User: The target is a GAF domain-containing protein from Paenibacillus, and the binder is an 81-residue minibinder. GAF domains are a widespread family of small sensory and regulatory domains. The site is a patch of helices and loops, rich in positive charge, with a few greasy side chains among the charges.
The target sequence: MPEIIGIAAEQLHRLRLDTHSDFVAVALPDSDQRIRFHYADGNDNDRYRHMIVRSGRGVAGVAILLDRMSRLEKGHPQFEKLRLECPVMLAEKLYAAVAIPVILPLNGRGVLLTGSRSFRTYTDHETELMLMTTEAISEWFRINEITEKK
The starting binder: MADSAGLTDRQTVRAIRVLQERAVRELRARGYDISELDDVQLPDYEPDPDDPDYVVFTFLVWPDGSGEPIEREYRWPKSAQ
What does the starting binder do there?

Expert: It touches the target with three parts. Helix 1 lies near the target's E80, K81 and L84: the binder's D9 pairs with K81, R17 with E80, and V13 and I16 supply greasy contact. Strand 1 brings Q41 to L90 and A91, D44 to R54 and R57, and Y45 to R57 and E85. A later loop sets W62 against R47 and H50, with P69 also on H50. Each effect on binding below is a computed judgment, drawn from how a structure prediction model rates the modelled interface; nothing here is measured, and whether any of these designs really binds is unknown. The reference is the best design so far, and every step is compared with it.

User: The first step makes two replacements in loops, S4A and G67D. What happens?

Expert: Together they are predicted to strengthen binding, so both are carried into the reference. The contacts don't show why. S4 hydrogen-bonds to the target's R57, and A4 has no steady contact. Residue 67 only grazes H50, before and after. An added acid may suit a site this rich in positive charge, but the pair is tested together, so neither replacement can claim the gain.

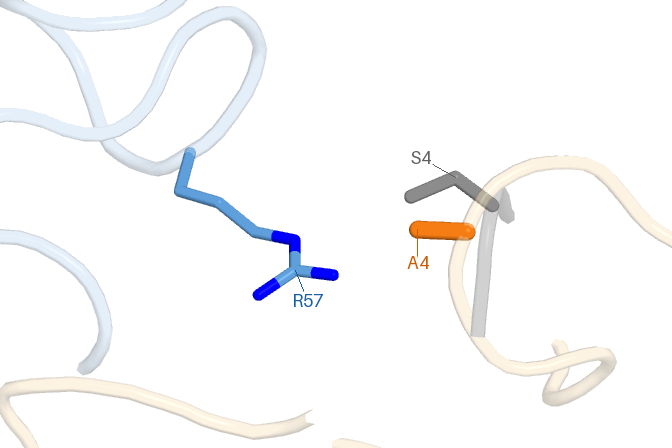
Close-up of S4A, with the old side chain in gray, the new one in orange and the target's R57 in blue. Here and below, any dashes link polar atoms that lie close in one sampled model; the text counts only contacts that most of the models share.

User: Next come A2R, near the start of the chain, and V40A, on strand 1.

Expert: This pair is also predicted to be advantageous, and both replacements join the reference. Again the contacts offer no explanation. Neither A2 nor R2 holds a steady contact with the target, and residue 40 lightly touches L90 as valine and as alanine alike. The source of the gain stays open.

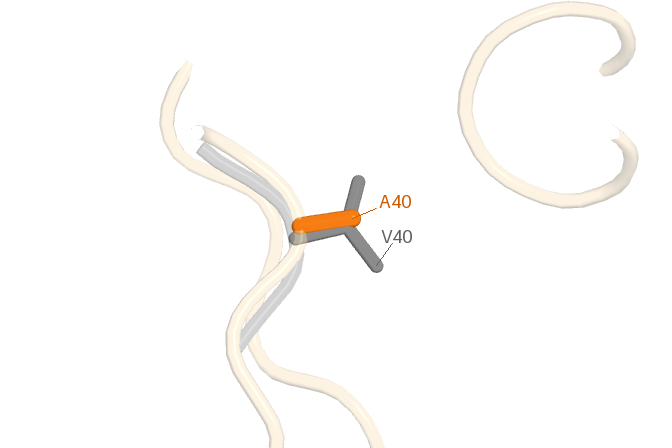
Close-up of V40A, where no target residue is close enough to be drawn.

User: Now E46S on strand 1 and W62D in the later loop.

Expert: The pair is predicted to weaken binding severely, and the reference stays as it is. In the reference, E46 makes only light contact with R54 and R57, while W62 lies against R47 and H50. With both changed, the model no longer places the binder with confidence, so no new contacts can be read. A likely reason is the loss of the broad aromatic surface at 62, which a small acid can't replace even beside positive charge, though E46S may contribute.

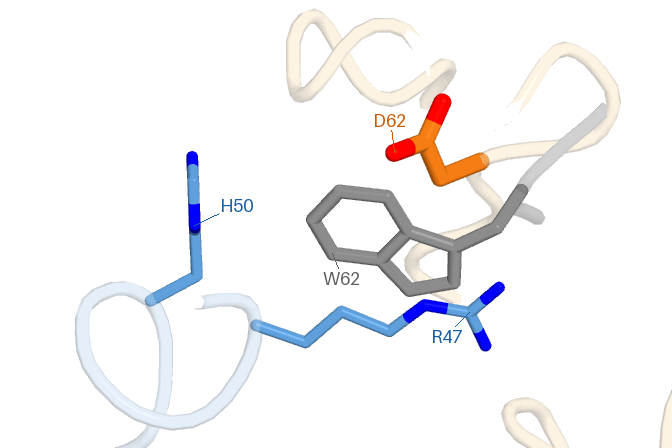
Close-up of W62D laid onto the earlier design's pose, with the target's R47 and H50.

User: What if position 62 stays greasy? This step pairs W62M with D67N.

Expert: It is predicted to be strongly damaging too, and neither replacement is kept. The confident placement is lost again, and with it any reliable view of M62 or N67. Methionine is greasy but neither flat nor aromatic, so it may not stand in for tryptophan over R47 and H50. D67N also removes a negative charge near H50, and this step can't separate the two effects.

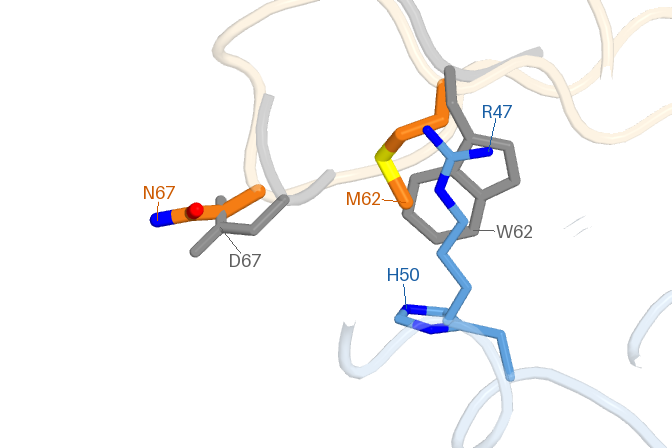
Close-up of W62M and D67N laid onto the earlier design's pose, with the target's R47 and H50.

User: Then L42D on strand 1 and P69L in the loop.

Expert: Binding is predicted to weaken greatly, so the reference is unchanged. L42 lightly touches L84 and P87; D42 instead forms a salt bridge with R54. P69 rests on H50, but L69 finds no steady contact. Elsewhere, D38 loses its salt bridge with R83 and Q41 its packing on L90, while V13 gains contact with L84. One new charge pair apparently doesn't repay these losses, but which replacement causes them is unclear.

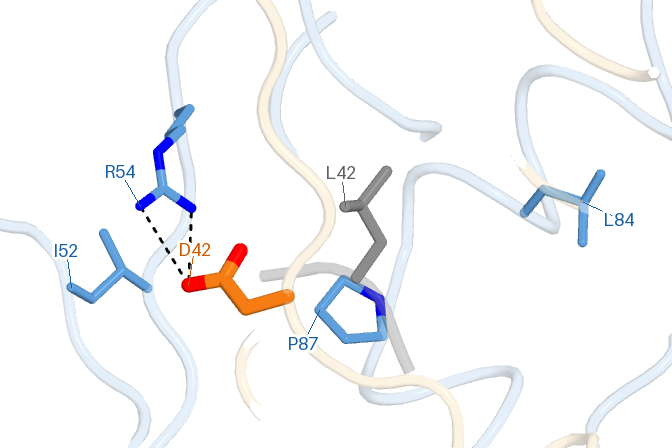
Close-up of L42D, with the target's I52, R54, L84 and P87.

User: Two acids go next: D9W on helix 1 and D39Q in the loop before strand 1.

Expert: The result is predicted to be far weaker binding, and both acids stay in the reference. D9 hydrogen-bonds to Q78 and forms a salt bridge with K81; W9 still packs on both residues but has no charge to offer. D39 pairs with R47, and Q39 has no steady contact. The likely cost is two lost charge pairs, in unknown proportion.

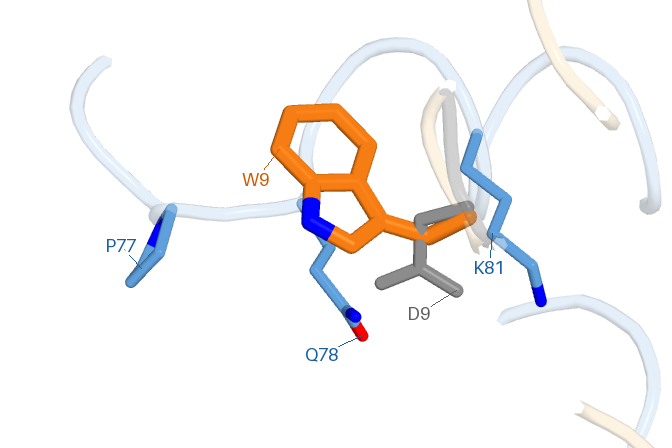
Close-up of D9W, with the target's P77, Q78 and K81.

User: V13E on helix 1 and W62E in the loop?

Expert: Also strongly damaging by prediction, so the reference stands. V13 packs on E80 and K81, and W62 on R47 and H50. With both replaced, the predicted placement is no longer trustworthy. Glutamate at 13 puts a negative charge near the target's E80, a plausible source of repulsion, while position 62 again loses its aromatic ring. The two can't be told apart here.

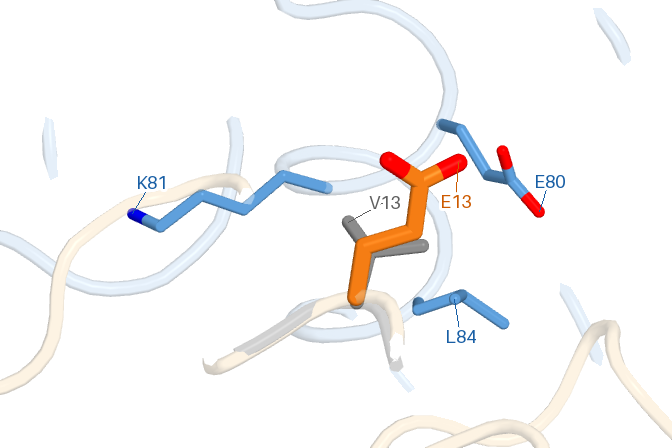
Close-up of V13E laid onto the earlier design's pose, with the target's E80, K81 and L84.

User: Here is a replacement on its own: D3R, in the loop near the chain's start.

Expert: It is predicted to be tolerated, with binding about the same, and the reference keeps D3. That aspartate sits close to the target's E85, a like-charge neighbor. R3 removes the clash of charges but settles into no steady contact of its own, which may be why nothing is gained.

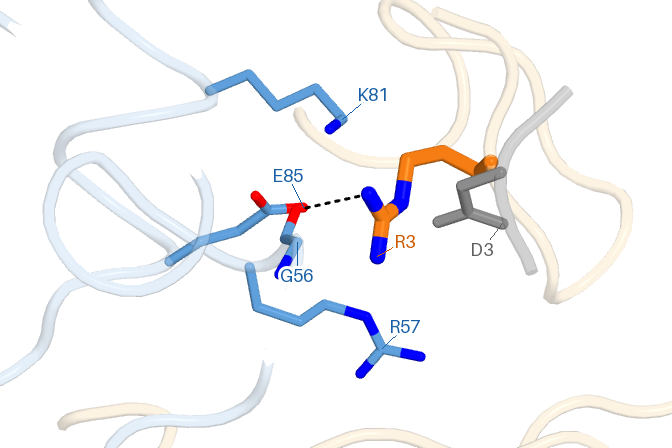
Close-up of D3R, with the target's G56, R57, K81 and E85.

User: And E36D, which keeps the charge but shortens the side chain?

Expert: Binding is predicted to hold roughly level, so E36 remains. E36 forms a salt bridge with K93, while D36 only brushes it, perhaps because its side chain is shorter. The model seems to place little weight on this charge pair.

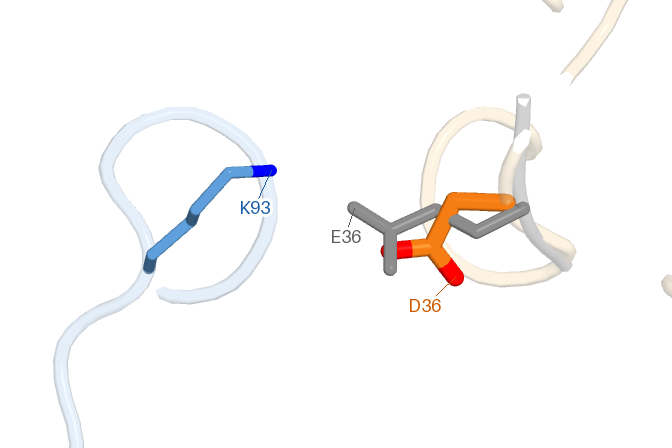
Close-up of E36D, with the target's K93.

User: P43D, on strand 1, also comes alone.

Expert: This one is predicted to strengthen binding, and D43 enters the reference. P43 has only slight contact with I52 and P87. D43 forms a salt bridge with R54, and its backbone hydrogen-bonds to R54 as well. Nearby, L42 now packs on E85, and E68 hydrogen-bonds to H50. An acid facing an arginine is a sensible match, and as the only replacement, P43D accounts for the gain.

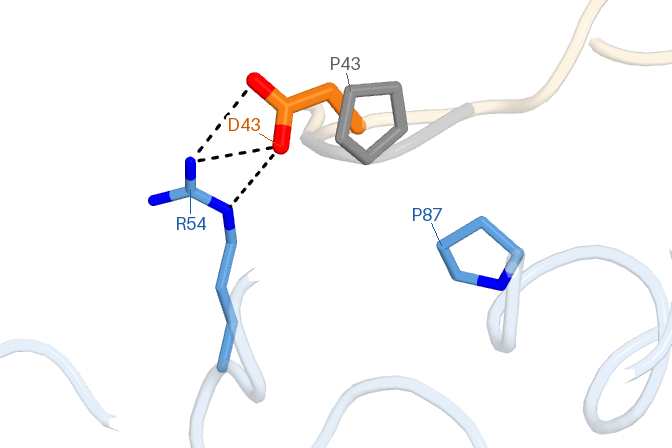
Close-up of P43D, with the target's R54 and P87.

User: Next, R17N on helix 1 with Y45K on strand 1.

Expert: Together they are predicted to weaken binding, and the reference is kept. R17 pairs with E80 and packs on L84; N17 merely grazes both. Y45 packs on R57 and E85 and hydrogen-bonds to E85. K45 keeps the backbone hydrogen bond to R57 and gains a salt bridge with E85, but loses the packing. Lost charge at 17 and lost aromatic surface at 45 could each contribute.

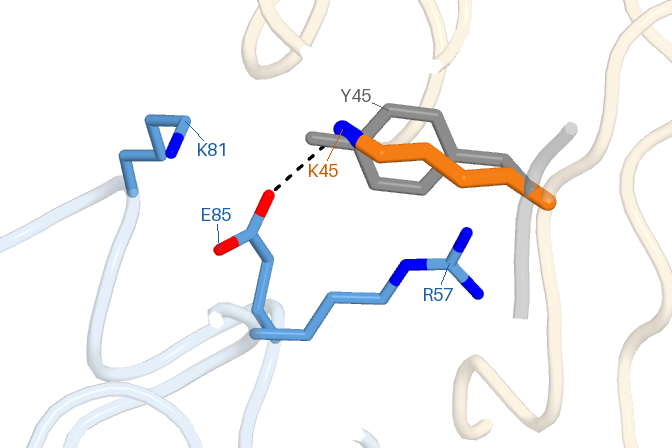
Close-up of Y45K, with the target's R57, K81 and E85.

User: Then two acids become greasy: E36L and D44F.

Expert: The pair is predicted to be tolerated, with no real change in binding, so it isn't adopted. L36 touches K93 only lightly where E36 pairs with it. D44 has salt bridges with R54 and R57; F44 has neither but still packs on R54. D3 now pairs with R57, which may offset part of the loss.

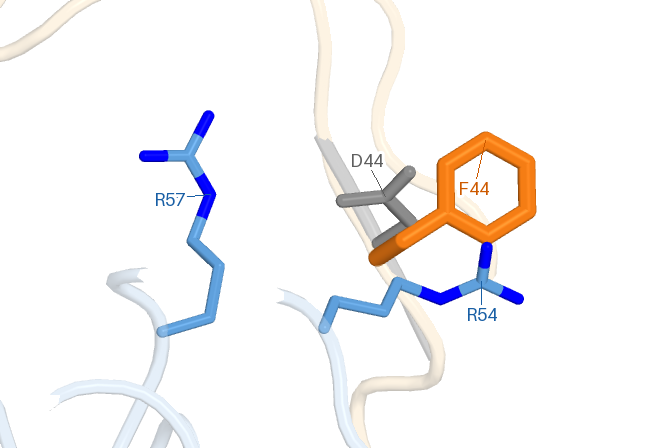
Close-up of D44F, with the target's R54 and R57.

User: Does D44E, one carbon longer, do anything different?

Expert: No, its predicted effect is also about neutral, and D44 stays. E44 still packs on R54 and keeps that salt bridge, but gives up the one with R57. The charge is unchanged, which fits the small effect, and no benefit comes from the extra length.

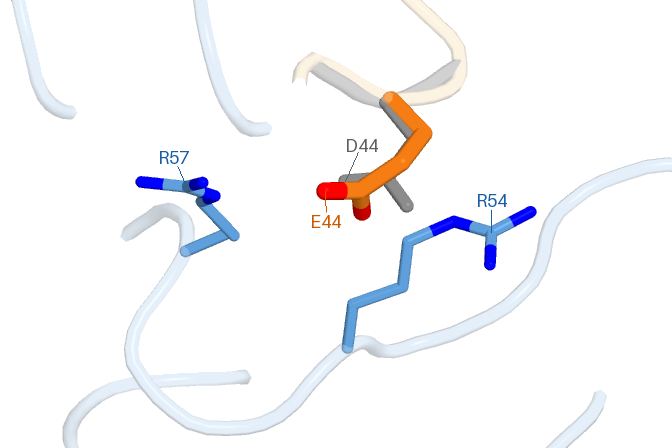
Close-up of D44E, with the target's R54 and R57.

User: Back to helix 1, with V13S and I16L together.

Expert: They are predicted to be damaging, though less severely than V13E with W62E, and the reference is unchanged. V13 packs on E80 and K81, while S13 barely reaches K81. L16 still packs on L84, as I16 does. Y45 also loses its packing on E85, and E68 its hydrogen bond to H50. The smaller, polar serine is the likelier culprit, but the pair doesn't prove it.

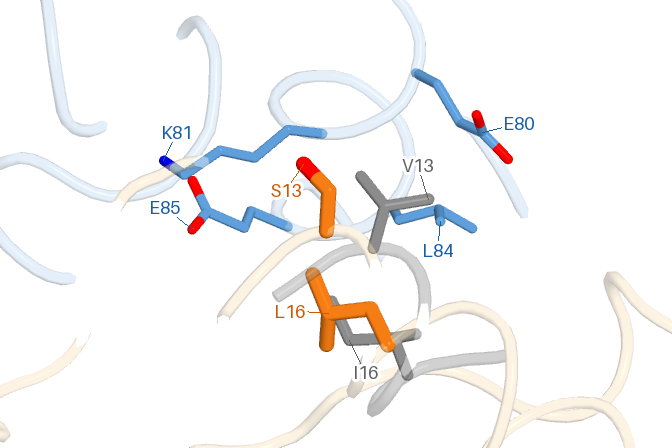
Close-up of V13S and I16L, with the target's E80, K81, L84 and E85.

User: D3E and E68K, both in loops?

Expert: Tolerated, by prediction: binding stays about where it was, and neither is carried forward. D3 sits near the like-charged E85, whereas E3 makes a backbone hydrogen bond to R57. E68 hydrogen-bonds to H50, and K68 has no steady contact. One contact arrives as another goes, which may explain the even result.

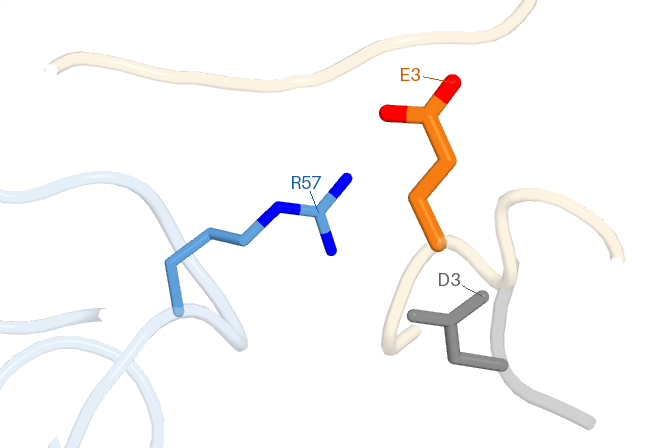
Close-up of D3E, with the old binder laid onto the new pose and the target's R57.

User: D9N on helix 1 and Q41R on strand 1?

Expert: Predicted binding drops sharply, and the reference holds. D9 has its salt bridge with K81, and Q41 packs on P87, L90 and A91. With both changed, the binder's placement becomes unreliable. Asparagine lacks the charge to pair with K81, and arginine brings a positive charge to a greasy patch; either could be responsible.

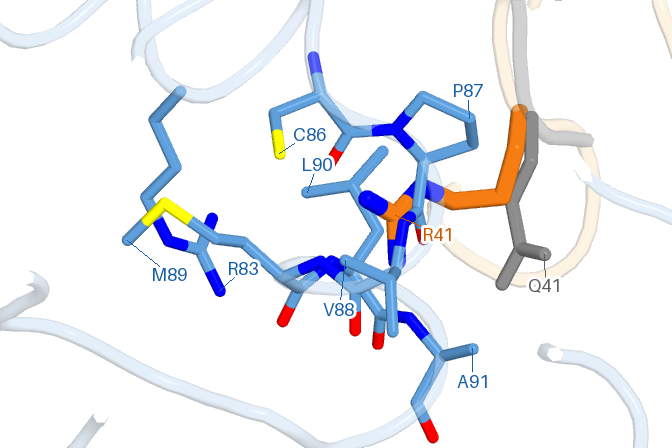
Close-up of Q41R laid onto the earlier design's pose, with nearby target residues including P87, L90 and A91.

User: E36W and E46Q come together next.

Expert: The model expects little difference in binding, so the reference keeps both glutamates. W36 loses the salt bridge with K93 and finds no steady contact in its place. Residue 46 lightly touches R57 in either form. Neither position appears to carry much of the predicted binding.

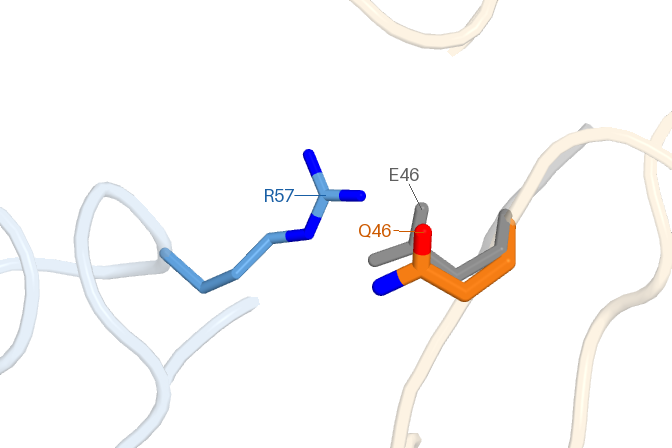
Close-up of E46Q, with the target's R57.

User: And Q20F, alone, near the end of helix 1?

Expert: It is predicted to be strongly damaging, and Q20 stays. This is surprising from the contacts: Q20 only skims L84 and L90, whereas F20 packs on both. R17 and Q41 gain packing too, and D38 trades its packing on L90 for a salt bridge with K93. The contacts don't explain the loss; the bulkier ring may disturb the fit in some way they don't show.

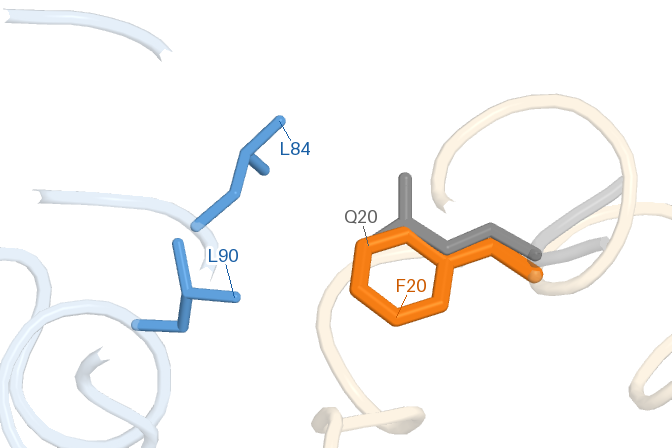
Close-up of Q20F, with the target's L84 and L90.

User: Which design is best after all that?

Expert: It is the reference set by P43D, carrying A2R, S4A, V40A, P43D and G67D. Its binding is predicted to be far stronger than the starting design's, with a confidently modelled interface.
The final binder: MRDAAGLTDRQTVRAIRVLQERAVRELRARGYDISELDDAQLDDYEPDPDDPDYVVFTFLVWPDGSDEPIEREYRWPKSAQ

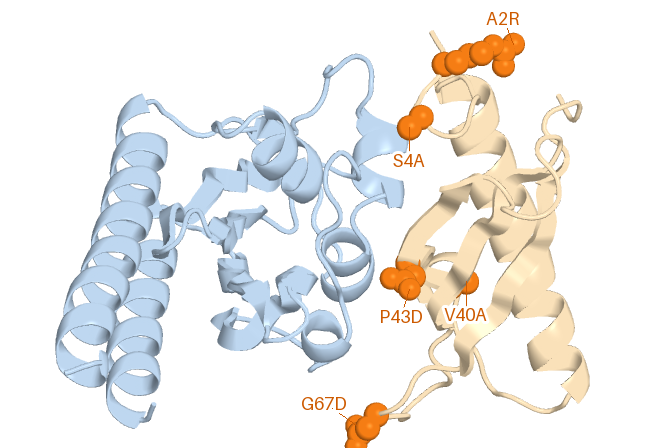
The whole final complex, with the target in pale blue, the binder in pale orange and the side chains that differ from the start as orange spheres.

User: So what does this target want from a binder?

Expert: The predictions favor acids facing its positive charges. The clearest case is D43 with R54, a gain from a single replacement. D9 with K81 looks important, since both steps that remove its charge are strongly damaging, though each has a partner. D39 with R47 may matter too. Not every charge pair counts: position 36 tolerates D, L and W, and position 44 tolerates E, and F alongside E36L.

They also favor keeping W62 over R47 and H50. D, M and E there all come with severe losses, always beside another replacement. V13 seems to need a compact greasy side chain, as steps with E or S both do harm. Y45 and R17 are worth keeping as a pair, and Q41 is best left uncharged, with the same doubt about partners.

Avoid a bulky aromatic at position 20, which is damaging on its own even as it adds contacts. Positions 3, 46 and 68 look more permissive, although E46S appears only beside the loss of W62. The gains that come with A2R, V40A, S4A and G67D remain unexplained, a reminder that counting contacts doesn't settle how a design will be judged.